# Mutations in a nanobody directed at an Xre/MbcA/ParS-like antitoxin domain

The site on this Gammaproteobacterial target, an antitoxin Xre/MbcA/ParS-like toxin-binding domain-containing protein, posed a mixed chemical problem. Helices rich in tryptophan, leucine and phenylalanine lay beside a loop offering polar backbone groups, so a binder had to cover nonpolar surface without stranding hydrogen-bonding partners. All structures and binding effects described here were computed rather than measured.

Target sequence: MMGLREKMLSDSGMPGLQPRVEEIAQTLCEWTGSEDQAYQWYVEHPIASLWNKTAEQLVQEKDLVLVLDFLRSSDQLAQH

Starting nanobody (VHH, 120 residues): QVQLQESGGGLVQPGGSLRLSCTASESTISPYSVGWYRQISGKERELVARIAALGAGTDYSDSVKGRFTITRDNTKNTVYLQMNSLKRGDTAVYYCNAILSTVFSDREIWGQGTQVTVSS

Numbering runs sequentially along each chain, without an antibody scheme. Initially, the binder's CDR2 faced target W51, L66 and F70, while CDR3 spanned target A48, S49, W31, W41, S74 and L77. Each candidate was built on and compared with the baseline, the best design up to that point. All mutations were in the binder.

## S33V

When S33V was introduced, the predicted result was a large impairment of binding. In CDR1, S33 had rested against target S49 and hydrogen-bonded to its backbone, whereas the valine candidate could not be placed reliably. A branched, nonpolar side chain may have been a poor fit so near the loop backbone. S33 was retained.

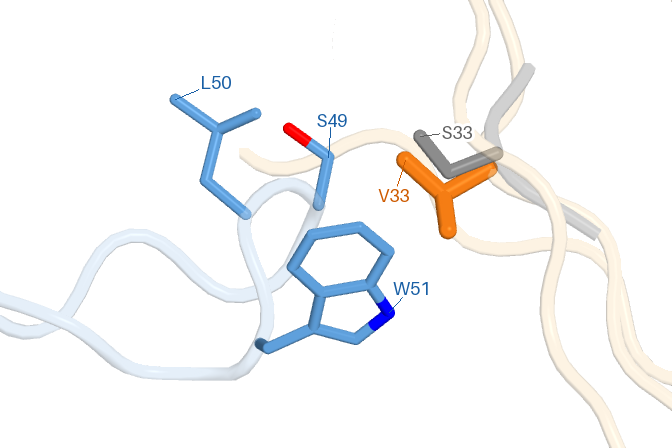
S33V laid onto the earlier design's pose near target S49, L50 and W51, with the old side chain gray, the new one orange and target residues blue. Dashes in these pictures mark polar contacts in a single prediction; the text counts only contacts that most of the models share.

## A52G

For A52G, the prediction was stronger binding. The CDR2 alanine had pressed against target W51, while glycine only grazed S49 and W51. However, binder A53 gained a backbone-to-backbone hydrogen bond with target S49, A56 reached target L66, and the V103 backbone bonded to target H45. Binder S33 lost its hydrogen bond, and S101 its packing against target S49. Removing the methyl group may have let CDR2 settle more favorably along the target loop. This candidate became the baseline.

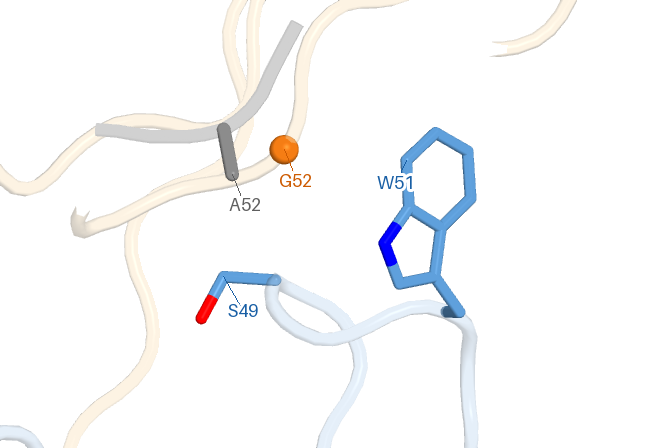
A52G beside target S49 and W51.

## A53Y and A56I

The binder was changed by A53Y and A56I, and a large loss of predicted binding followed. A53 had lain against target S49, bonded backbone to backbone, while A56 touched target L66 and bonded through its backbone to target W51. No dependable complex emerged. Larger side chains plausibly crowded this close approach of CDR2, although neither mutation could be blamed individually. Both were dropped.

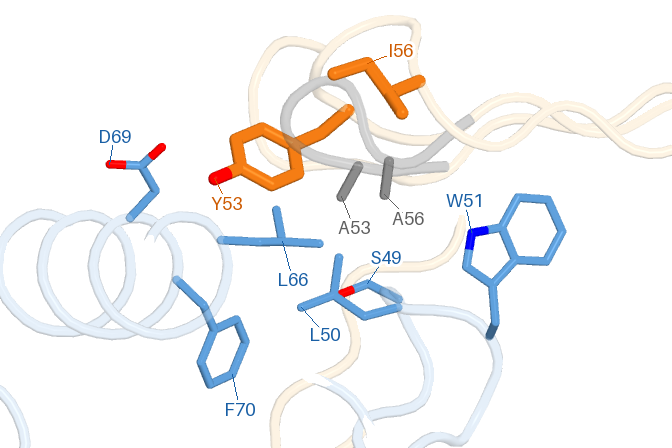
A53Y and A56I laid onto the earlier design's pose near target S49, L50, W51, L66, D69 and F70.

## R50K and I99T

Predicted binding under R50K and I99T was severely impaired. Binder R50 in CDR2 had lain against target W51, and I99 in CDR3 against target A48 and S49; the candidate's binding geometry was uncertain. Lysine lacks the flat guanidinium group that can stack on an indole, and threonine offers less nonpolar surface than isoleucine. Either change could have mattered, and neither was kept.

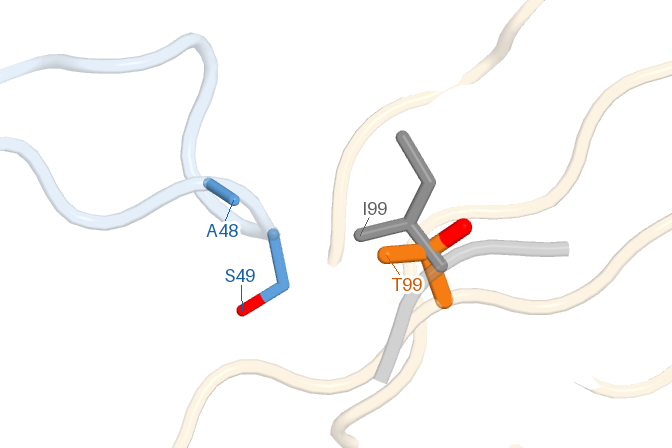
I99T beside target A48 and S49.

## T102Y

With T102Y introduced, the computed verdict was weaker binding. The CDR3 threonine had sat against target S74 and L77, whereas tyrosine lay against the more polar D75, Q76 and Q79. Binder S101 gained a hydrogen bond to the target A48 backbone, but F104 left target W41. The ring was probably too large for the threonine's niche, and the baseline stood.

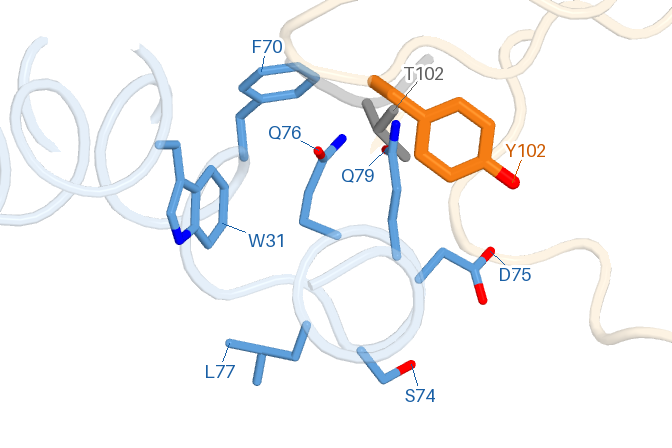
T102Y among target residues including S74, D75, Q76, L77 and Q79.

## L100I and F104P

The prediction for L100I with F104P was a steep fall in binding. In CDR3, L100 had contacted target L77, and F104 had covered target W31, T32 and W41. The candidate had no well-defined position on the target. Proline removes the aromatic ring and constrains the backbone, while isoleucine moves a branch closer to the main chain, but their effects were not separated. Both were discarded.

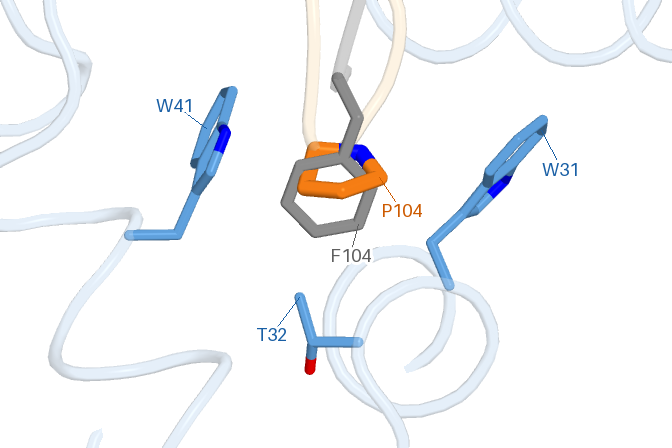
F104P beside target W31, T32 and W41.

## A56W

The binder received A56W, and a large drop in modelled binding followed. Alanine had touched target L66 and bonded through its backbone to target W51. Tryptophan spread over target L50, L66, D69 and F70 but lacked that bond. Binder S33 recovered its hydrogen bond, yet A53 lost its bond to target S49, L54 left target F70, and V103 lost its bond to target H45. The indole apparently made its contacts by displacing the rest of CDR2, and A56 was retained.

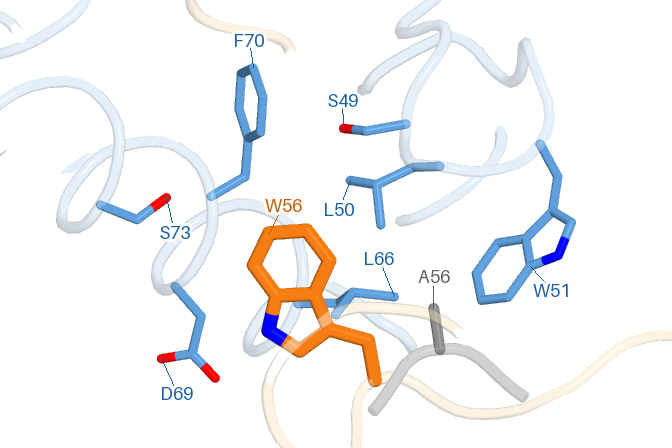
A56W among target residues including L50, W51, L66, D69 and F70.

## T102R

Computed binding under T102R was greatly impaired. Threonine's close contacts with target S74 and L77 gave way to glancing ones with H45, F70, S74 and A78. Binder S101 again bonded to the target A48 backbone, while V103 lost its bond to target H45 and F104 its contact with target W41. Together with the tyrosine result, this suggested that the position suited a compact side chain, and threonine stayed.

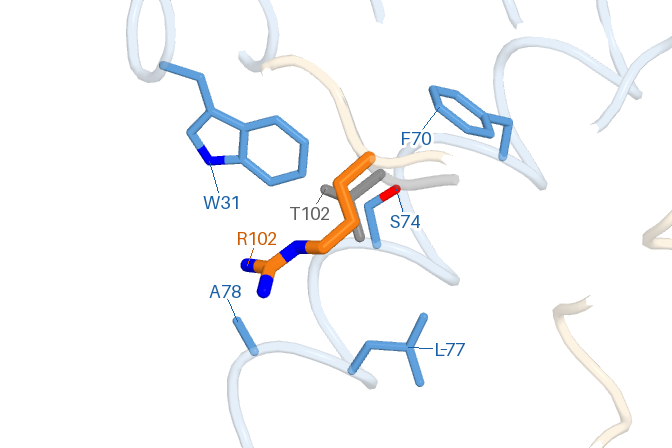
T102R near target W31, F70, S74, L77 and A78.

## S101Y

When S101Y was introduced, the forecast was a major loss of binding. This CDR3 serine had hydrogen-bonded to both the backbone and side chain of target S49 while touching target F70. No credible arrangement was found with tyrosine, whose hydroxyl lies much farther from the main chain and probably could not reproduce those bonds in so little space. The mutation was not kept.

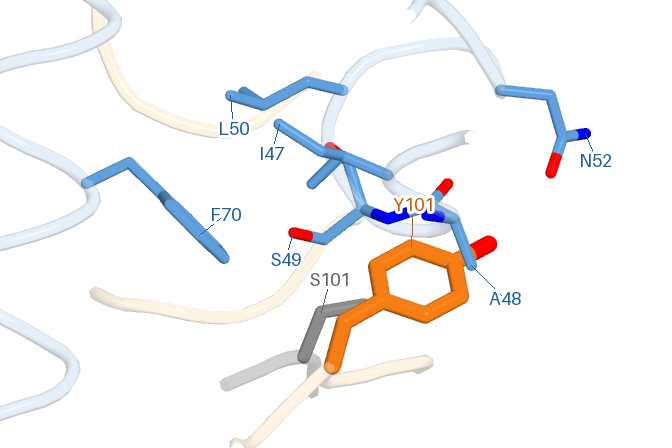
S101Y laid onto the earlier design's pose near target residues including A48, S49, L50 and F70.

## V103A

For V103A, predicted binding was sharply down. The CDR3 valine had nestled against target W31 and W41, with its backbone bonded to target W41, H45 and S74. The alanine candidate could not be positioned with confidence. Valine's methyl groups likely filled the space by the tryptophans and steadied those backbone bonds, so V103 remained.

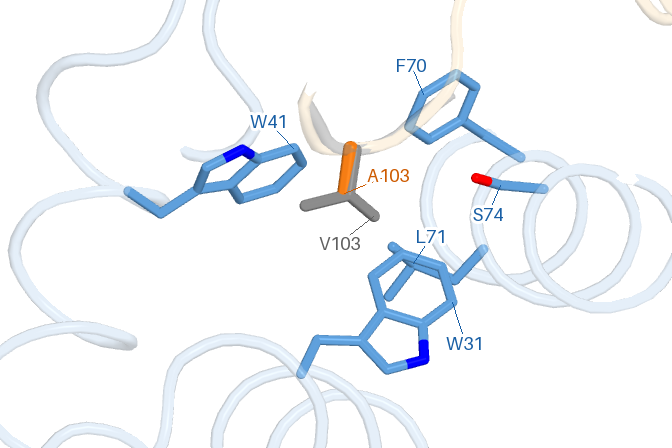
V103A near target W31, W41, F70, L71 and S74.

## T58K

The binder was changed by T58K, and predicted binding declined. Both threonine and lysine at this CDR2 position merely brushed target W51. The losses appeared in CDR3, where V103 gave up its bond to target H45 and F104 its contacts with target T32 and W41. The local contacts did not explain the result, and the baseline was unchanged.

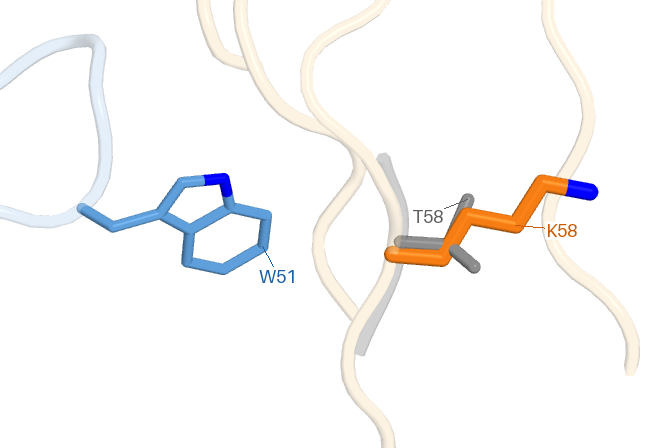
T58K near target W51.

## G52W and V103L

Modelled binding under G52W and V103L was impaired. Binder W52 lay against target S49, L50 and W51, where glycine had made little contact. L103 kept target W31 and W41 and added packing against L71 and S74, but of valine's backbone bonds only that to W41 survived. Binder D59 gained a hydrogen bond to target W51 and S101 one to the target A48 backbone, while T102 left target S74. The added packing seemingly failed to offset the CDR3 rearrangement, though the mutations' shares were unresolved. Neither was carried forward.

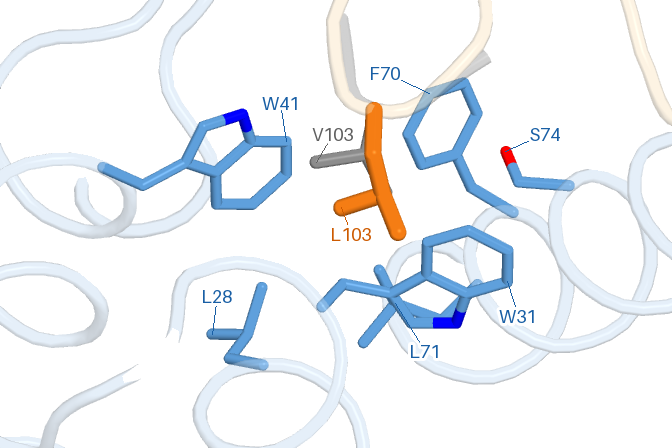
V103L among target L28, W31, W41, F70, L71 and S74.

## S30Y

With S30Y introduced, the computed verdict was essentially no change in binding. Neither residue at this CDR1 position touched the target consistently. Binder V103 lost its bond to target H45, and F104 its contacts with target T32 and W41. These were the same losses seen with T58K, suggesting that they were not decisive on their own. S30 was retained.

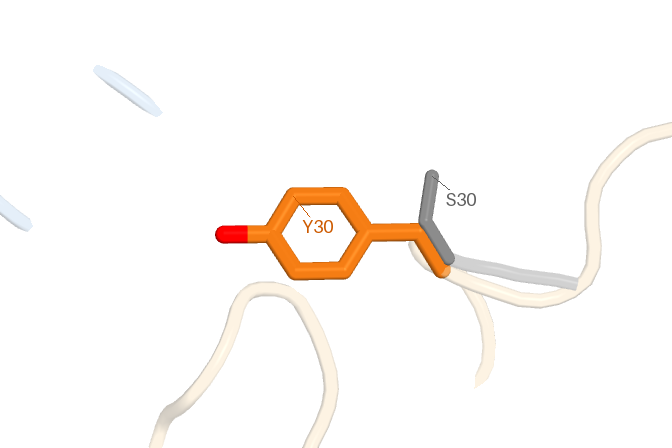
S30Y, with no target residue close enough to be drawn.

## D59L

For D59L, predicted binding was up. Both aspartate and leucine at this CDR2 position rested against target W51, and no other contacts changed. The gain probably came from chemistry: leucine can cover an indole without the cost of stripping water from a carboxylate. This candidate, carrying A52G and D59L, became the baseline.

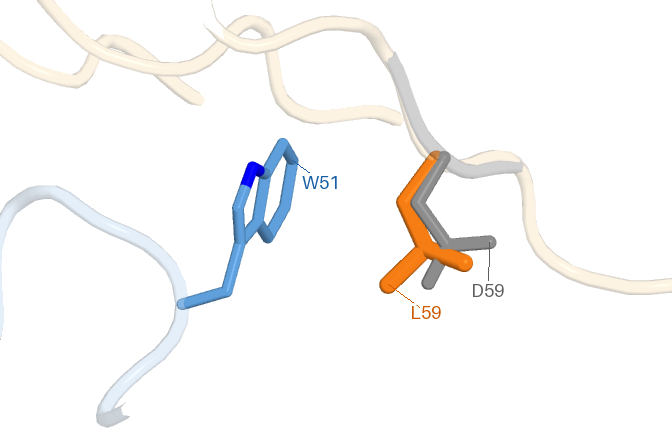
D59L beside target W51.

## V103L

The binder was changed by V103L alone, and a large loss of computed binding followed. Leucine kept target W31 and W41, reached L71 and preserved the backbone bonds to W41 and S74, but not H45. Binder T102 again lost contact with target S74. With alanine also disfavored, the pocket appeared to select for valine's size and shape, the longer leucine perhaps shifting its neighbor. Valine was kept.

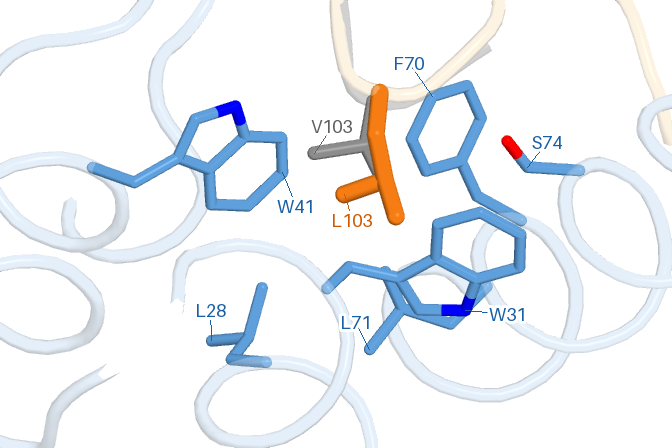
V103L near target L28, W31, W41, F70, L71 and S74.

## T28I and F104L

Predicted binding under T28I and F104L was improved. Binder position 28 in CDR1 made no consistent target contact before or after. L104 touched only target W31, whereas phenylalanine had also reached T32 and W41. Binder T102 gained contact with target W31 and V103 with target L28, although V103 lost its bond to target H45. The smaller leucine may have let CDR3 seat more deeply, but a contribution from T28I could not be excluded. Both entered the baseline.

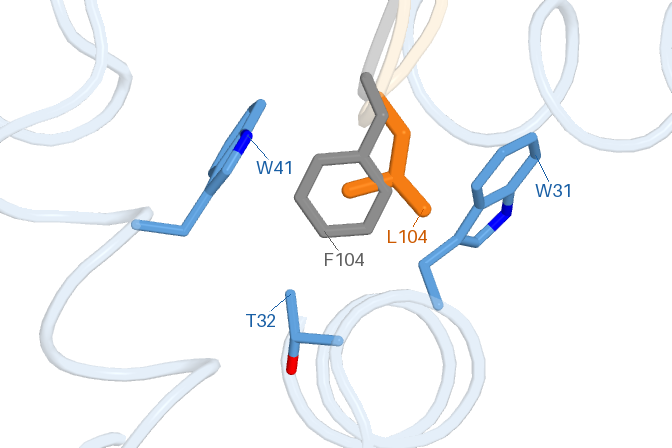
F104L beside target W31, T32 and W41.

## R50L and L54M

When R50L and L54M were introduced, the modelled result was weaker binding. Leucine at binder position 50 still contacted target W51, as arginine had. Binder L54 had spanned target L66, D69, F70 and S73, whereas methionine retained only F70. Binder A56 exchanged its backbone bond to target W51 for simple packing. Reduced coverage of the helix was a plausible cause, as was losing the guanidinium beside the indole. Neither mutation was adopted.

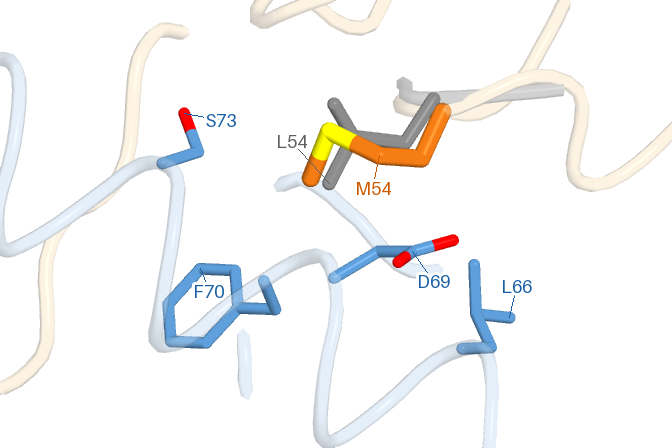
L54M near target L66, D69, F70 and S73.

## The resulting design

The best design carried T28I, A52G, D59L and F104L. It was predicted to bind far better than the starting nanobody, with a confidently modelled interface.

Final sequence: QVQLQESGGGLVQPGGSLRLSCTASESIISPYSVGWYRQISGKERELVARIGALGAGTLYSDSVKGRFTITRDNTKNTVYLQMNSLKRGDTAVYYCNAILSTVLSDREIWGQGTQVTVSS

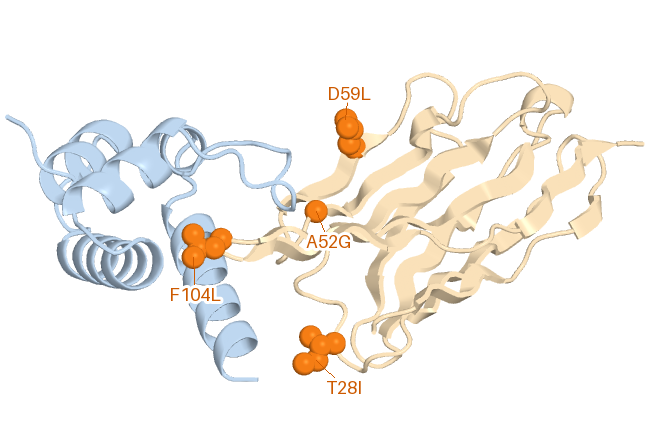
The whole final complex, with the target pale blue, the binder pale orange and side chains that differ from the start as orange spheres.

## What the predictions favored at this site

Along the target loop, the predictions favored small binder residues. Serines at 33 and 101 sat against target S49, with S101 supplying hydrogen bonds, while G52, A53 and A56 appeared to let the CDR2 backbone bond to target S49 and W51. Beside target W51, leucine was preferred to aspartate at binder position 59.

On the helices, fit seemed to matter more than bulk. The favored arrangement placed binder V103 against target L28, W31 and W41, a compact T102 against target W31, S74 and L77, and L104 against target W31. Binder L54 covered the target helix from L66 to S73, L100 met target L77, and R50 and I99 flanked the target loop. Positions 50, 53, 54, 99, 100 and 104 were changed only in pairs, so their individual preferences remained tentative.

The predictions argued against large side chains at binder positions 56, 101 and 102, valine at 33, lysine at 58, and either shrinking or lengthening V103. They favored compact residues that covered the target's nonpolar surface while preserving the hydrogen bonds to its loop.